User: The target is hydrogenase maturation factor HypA from Coriobacteriaceae: MHELGIVSGILETVTAAAREAGASRVVAVSLRIGDLREVVPESLDFAWEVLTEEDPITCGCKLEVEEVHPRSRCLACGEEFDHDRFHVRCPACGGRDTHLLRGRELDLVSMEVES

The starting nanobody, numbered sequentially along its chain: QVQLVESGGGLVQPGGSLRLSCAASGFRFSSGRHPAMGWFRQAPGQGLEAVAAIRLPYFIKYYADSVKGRFTISRDNSKNTLYLQMNSLRAEDTAVYYCAAGEGKPIFLAENYDYWGQGTLVTVSS

A model of the two together, with the target as the first chain:
């Protein structure tokens, strides 16, 4: 499952950081995930539940996700615009030569711990 | 020359909100040189109390039990500014609030912070 691999990698980083910080528990983790990553929310939540229960330091840890909508700049005319995954065309000039500004993020934004 | 300048304090009624800011100069948050930043407060006649802190890497957030669920610490690296969003304020939150930067190991001991602002007064009163 795509989401299982994502969560596993994040939790490796989170647990290592929490232990290095001397924390006894991770209470919440905040992620920023771009829509172009094509993450299924229900699958992400399931993977999170399963994998956080495997380690006492993360048991009960909340997951907070900020979705990032794709945005690009047209290389022909300079127009910046929001778009979906499938329809990347400049609304001003119709050009298809674009540079992605955001929408592919997979970032650990922050984590909250108890010491 | 590291300098921390707090702003955003004032008079507010119980249940109200304030946002404190701490503008840093003399270092960039992105540099990692002072991995911990935090907010401490001192009420009249009281000792210094830790409120919240944030540490690199991964922006690990810590809160005193008295403020959990009401206060949110954050930082904006592009503005080189630390914030404390204070909601559901109570009379017991009345204090001078100080921004601090340092190693923060342990995170809530004031002695582990090398640089301090001059403080901003928050008064919560009817």
């Amino acid at each position: 499952m795509h989401e299982l691999g994502i969560v596993s990698g994040i939790l490796e980083t989170v647990t290592a950081a929490a232990r290095e910080a001397g924390a006894s528990r991770v209470v919440a983790v905040s992620l920023r995930i771009g829509d172009l990553r094509e993450v299924v929310p229900e699958s992400l939540d399931f993977a999170w539940e399963v994998l956080t229960e495997e380690d006492p330091i993360t048991c009960g840890c909340k997951l907070e996700v900020e979705e990032v909508h794709p945005r690009s700049r047209c290389l022909a005319c300079g127009e910046e615009f929001d778009h979906d995954r499938f329809h990347v065309r400049c609304p001003a000039c119709g050009g298809r030569d674009t540079h992605l500004l955001r929408g592919r993020e997979l970032d650990l934004v922050s984590m909250e711990v108890e010491s | 020359q590291v300098q921390l300048v707090e702003s955003g304090g004032g008079l507010v009624q119980p249940g109200g909100s304030l946002r404190l800011s701490c503008a840093a100069s003399g270092f960039r948050f992105s540099s990692g040189r002072h991995p911990a930043m935090g907010w401490f407060r001192q009420a009249p006649g009281q000792g210094l109390e830790a409120v919240a802190a944030i540490r690199l890497p991964y922006f690990i957030k810590y809160y005193a039990d008295s403020v959990k669920g009401r206060f949110t610490i954050s930082r904006d690296n592009s503005k080189n500014t630390l914030y404390l969003q204070m909601n559901s304020l109570r009379a017991e939150d009345t204090a001078v609030y100080y921004c601090a930067a340092g190693e923060g190991k342990p995170i809530f001991l004031a002695e582990n912070y090398d640089y301090w602002g001059q403080g901003t007064l928050v008064t919560v009163s009817s």

Expert: Every structure and binding outcome here comes from computation, not measurement.

User: What do F59Y and I60T do in the binder's CDR2?

Expert: Predicted affinity falls sharply. In the starting design, binder F59 rests against target S110, and binder I60 meets target A17, M111 and V113. The variant has no reliable placement. Polar threonine may suit that nonpolar patch poorly, but the two swaps cannot be judged separately.

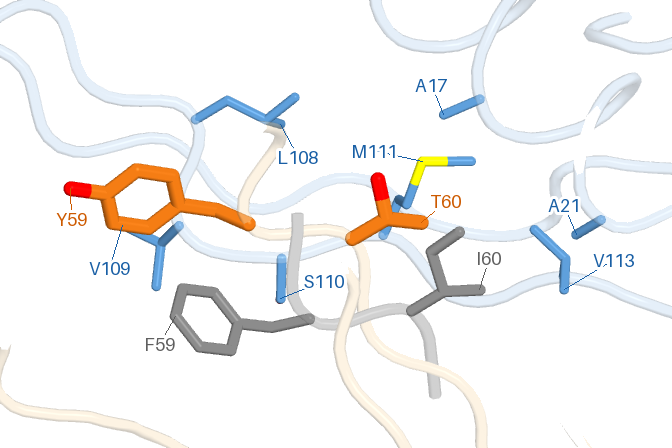
F59Y and I60T near target A17, S110, M111 and V113, with old side chains gray, new ones orange and target residues blue. Each close-up shows one of several predicted models, with close polar atoms joined by dashes; only those that persist from model to model count as bonds in the text.

User: What about I60R alone?

Expert: Predicted affinity is much lower than for the starting design. The binder's position becomes uncertain, plausibly because arginine brings a charge to the hydrophobic surface that isoleucine covers.

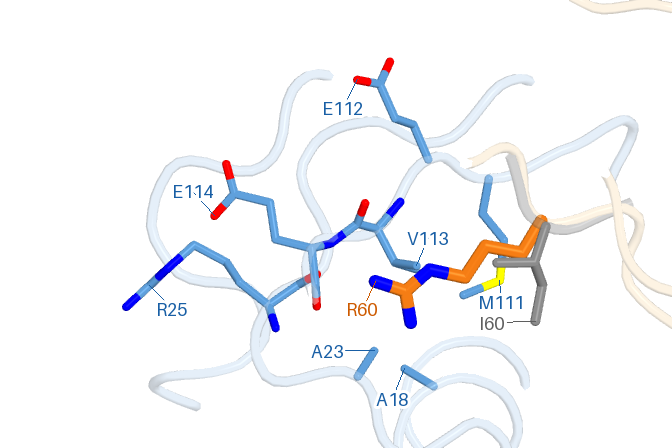
I60R laid onto the earlier pose, near target M111, E112 and V113.

User: And I60V with K61H?

Expert: Predicted binding is greatly reduced. Binder K61 forms backbone hydrogen bonds with target strand residues M111 and V113 and touches target E112. The swaps may disturb this pairing, but without a dependable pose the cause stays open.

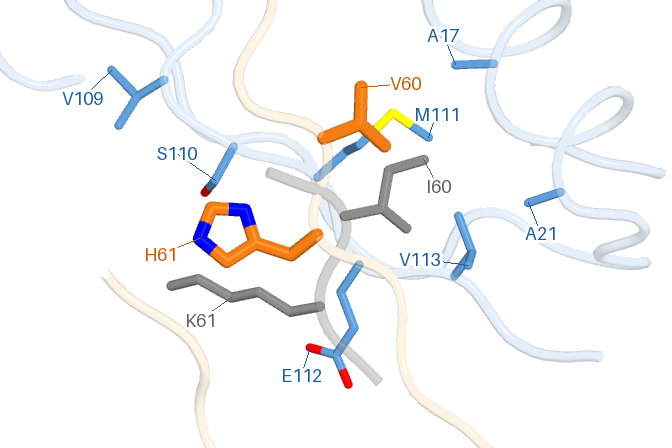
I60V and K61H beside target A17, M111, E112 and V113.

User: How does F59G fare with E103R and F108L in CDR3?

Expert: The modelled interface deteriorates, leaving no trustworthy pose. Binder E103 and F108 have no steady target contacts beforehand. Glycine removes the side chain lying against target S110 and could loosen CDR2, though any of the swaps might contribute.

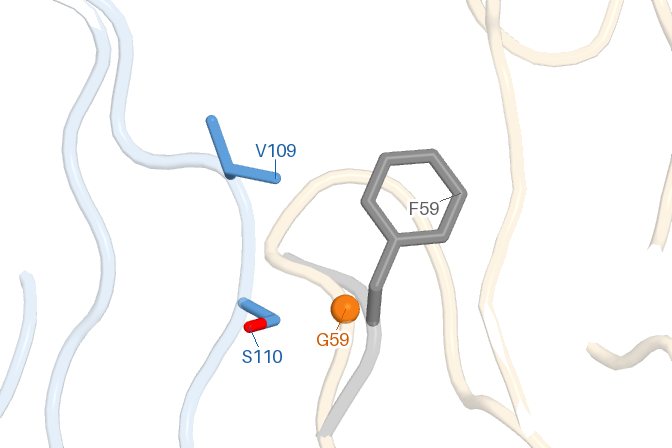
F59G beside target V109 and S110.

User: What does K61N do?

Expert: It is expected to hurt badly, and the binder no longer settles convincingly. Asparagine could in principle make the same backbone bonds, so the lysine side chain seems to matter, perhaps by favoring an extended strand or complementing acidic target E112.

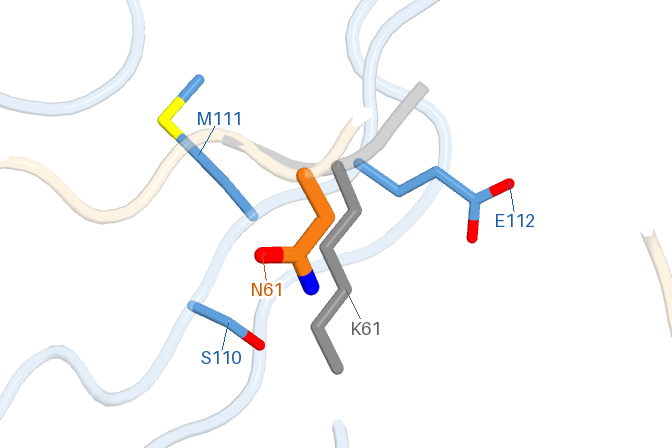
K61N near target S110, M111 and E112.

User: What happens with I60F?

Expert: Predicted affinity falls steeply. No new contacts can be assigned with confidence, but a rigid ring may fit less well than isoleucine between the target's helix at A17 and its strand at M111 and V113.

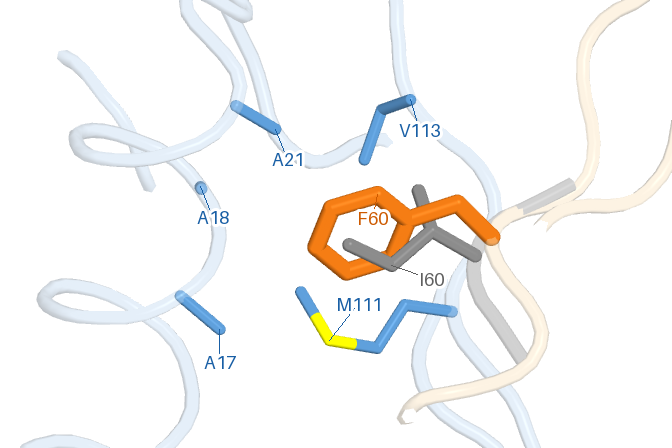
I60F among target A17, A21, M111 and V113.

User: And I60W?

Expert: Predicted affinity is lower than for the starting design, still the best design so far. The pose is again uncertain, suggesting that aromatic rings suit this patch poorly. The larger tryptophan costs less than phenylalanine, however, so size alone is no explanation.

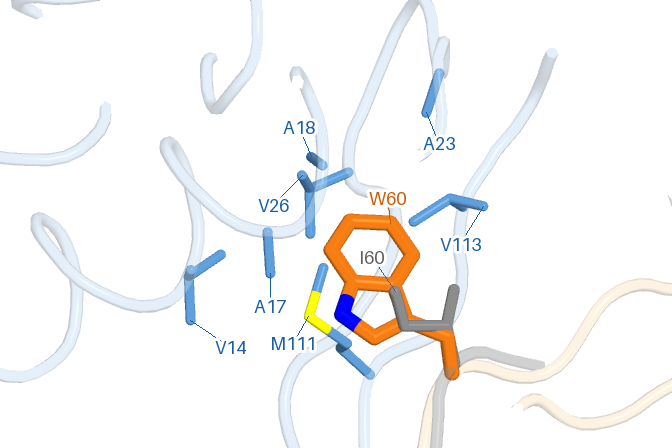
I60W laid onto the earlier pose, near target A17, M111 and V113.

User: What about F108L by itself?

Expert: Predicted affinity rises greatly, making this the best design so far. Binder L108 touches target S115, whereas phenylalanine has no steady partner. Binder K105 gains a salt bridge to target E20 and binder I60 reaches target A21, while binder Y62 loses its packing against target V113. The smaller side chain may let CDR3 sit better. This also points to F59G, E103R or both as the trouble in the earlier triple swap.

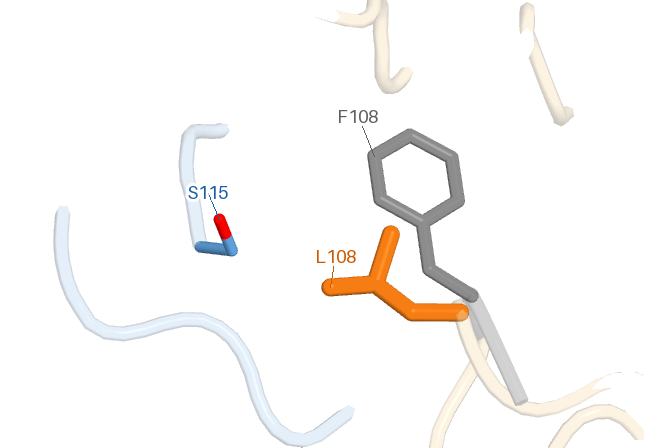
F108L beside target S115, with the old binder laid onto the new pose.

User: Building on that, what do F59M and P106V do?

Expert: The modelled interface improves, and both swaps carry forward. Binder M59 keeps the contact with target S110 and adds a backbone hydrogen bond to target M111. Binder V106 sits against target G22, where proline only grazes A21 and G22, although binder I60 loses target A21. Better strand pairing may explain the gain, but neither swap is isolated.

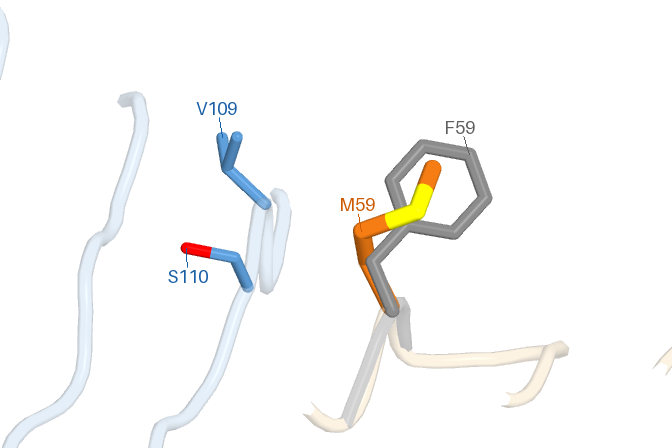
F59M next to target V109 and S110.

User: What does I60V do on its own here?

Expert: Predicted binding is essentially unchanged, so I60 stays. The shorter valine keeps target M111 and V113 but misses A17. Binder R55 picks up target A21, while binder K105 loses its salt bridge. A smaller branched hydrophobe seems tolerable, which casts suspicion on K61H in the earlier pair, though the background differs.

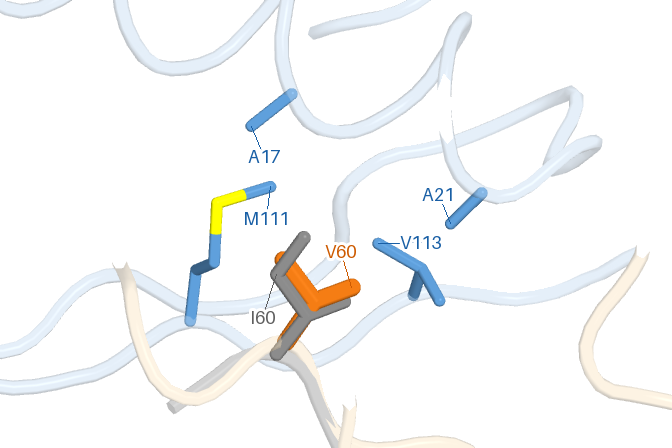
I60V with target A17, A21, M111 and V113.

User: How about K61V, Y62S and V106W?

Expert: Predicted affinity is far lower than for the best design so far. Before the swaps, binder K61 pairs with the target strand, binder Y62 brushes target V113 and S115, and binder V106 meets target G22. Afterwards no credible pose emerges. The loss fits the other K61 replacements, but the accompanying swaps may share the blame.

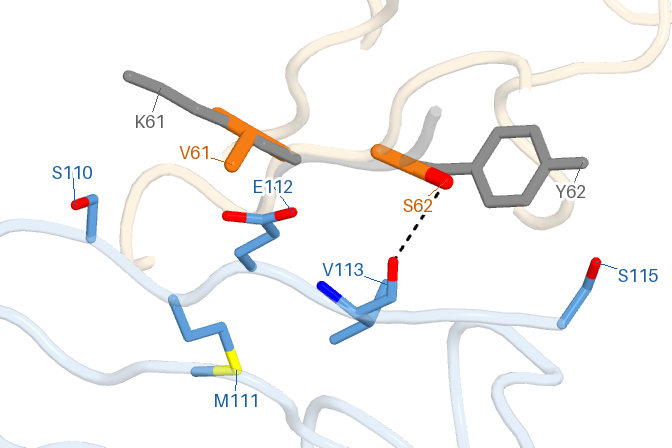
K61V and Y62S near target M111, E112, V113 and S115.

User: What comes of G104D, V106P and I107F?

Expert: Predicted binding is improved, and this becomes the best design so far. Binder F107 retains isoleucine's backbone hydrogen bond to target A21 and adds packing against target A21 and V113. The restored binder P106 still meets target G22, and position 104 has no steady contact either way. Binder R55 gains target A21 as binder K105 loses target E20. The ring's extra nonpolar contact is a plausible cause, though it is never tested alone.

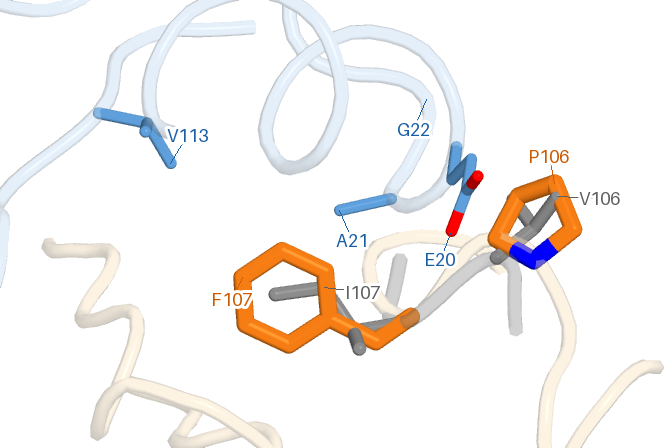
V106P and I107F beside target E20, A21, G22 and V113.

User: And Y58F with M59P?

Expert: The modelled interface deteriorates severely. Binder Y58 touches target T13, A17 and L108 and makes a backbone hydrogen bond to target M111. F58 loses that bond and the helix contacts, lying instead along target L108 through M111. Binder P59 keeps methionine's contacts. Either the missing hydroxyl or proline's constrained backbone could be shifting the ring off the helix.

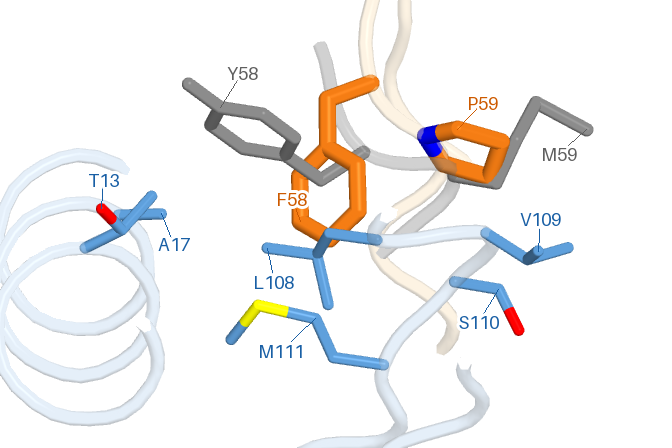
Y58F and M59P with target T13, A17 and L108 through M111.

User: What does P106I do?

Expert: Predicted affinity stays about level, and P106 is retained. Isoleucine touches target A21 instead of G22, and binder K105 regains its salt bridge to target E20. Meanwhile binder R55 loses target A21, and binder F107 loses its hydrogen bond to target A21 and its contact with target V113. These changes appear to cancel.

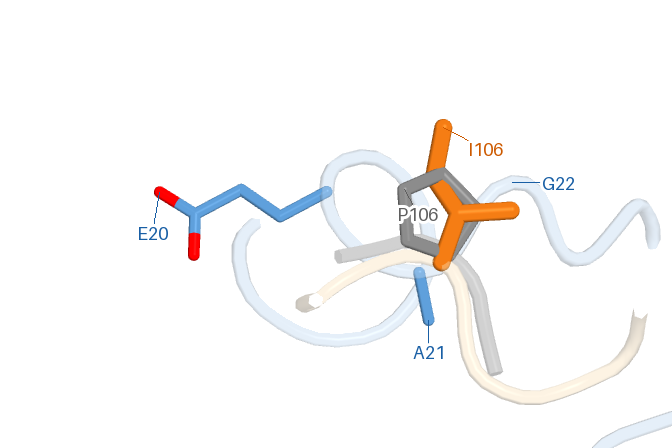
P106I near target E20, A21 and G22.

User: What about I60V in this background?

Expert: Predicted binding is about the same, and the swap is not kept. Valine again holds target M111 and V113 without reaching A17. Binder R55 gains contact with target E20, while binder Y58 loses its backbone bond to target M111.

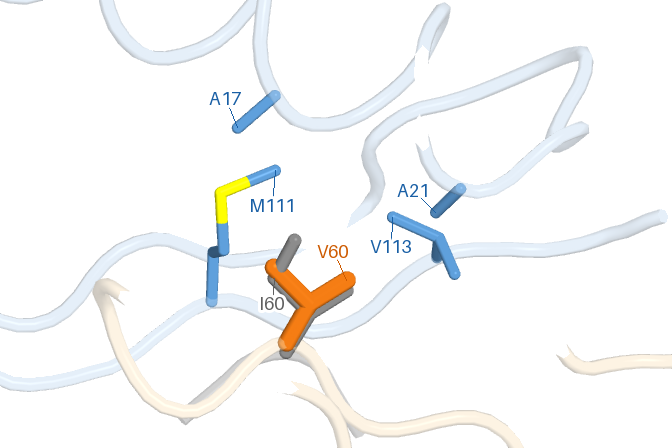
I60V beside target A17, A21, M111 and V113.

User: Which design is best overall?

Expert: The one carrying F59M, G104D, I107F and F108L, with a confidently modelled interface and far higher predicted affinity than the start: QVQLVESGGGLVQPGGSLRLSCAASGFRFSSGRHPAMGWFRQAPGQGLEAVAAIRLPYMIKYYADSVKGRFTISRDNSKNTLYLQMNSLRAEDTAVYYCAAGEDKPFLLAENYDYWGQGTLVTVSS

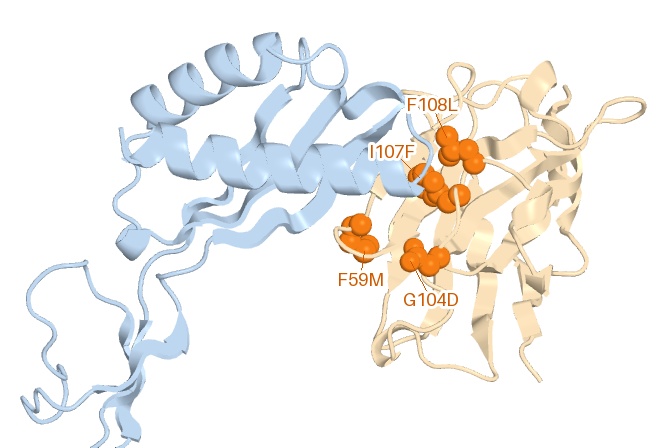
The final complex, with the target pale blue, the binder pale orange and side chains that differ from the start as orange spheres.

User: What does this target want from a binder?

Expert: The predictions favor a CDR2 that pairs its backbone with the target strand at M111 and V113, through binder Y58, M59 and K61. They favor tyrosine at 58 reaching the target helix, lysine at 61, and isoleucine or valine at 60. From the framework, binder Y63 meets target E112, and binder K68 forms a salt bridge with target E114.

In CDR3, leucine at 108, beside target S115, gives the clearest predicted gain. Phenylalanine at 107 may help by covering target A21 and V113. Position 106 accepts proline, valine or isoleucine, and the salt bridge to target E20 appears dispensable.

The predictions argue against arginine or aromatic rings at 60 and against replacing K61. Glycine or proline at 59 and phenylalanine at 58 also look risky, although that evidence comes only from combined swaps.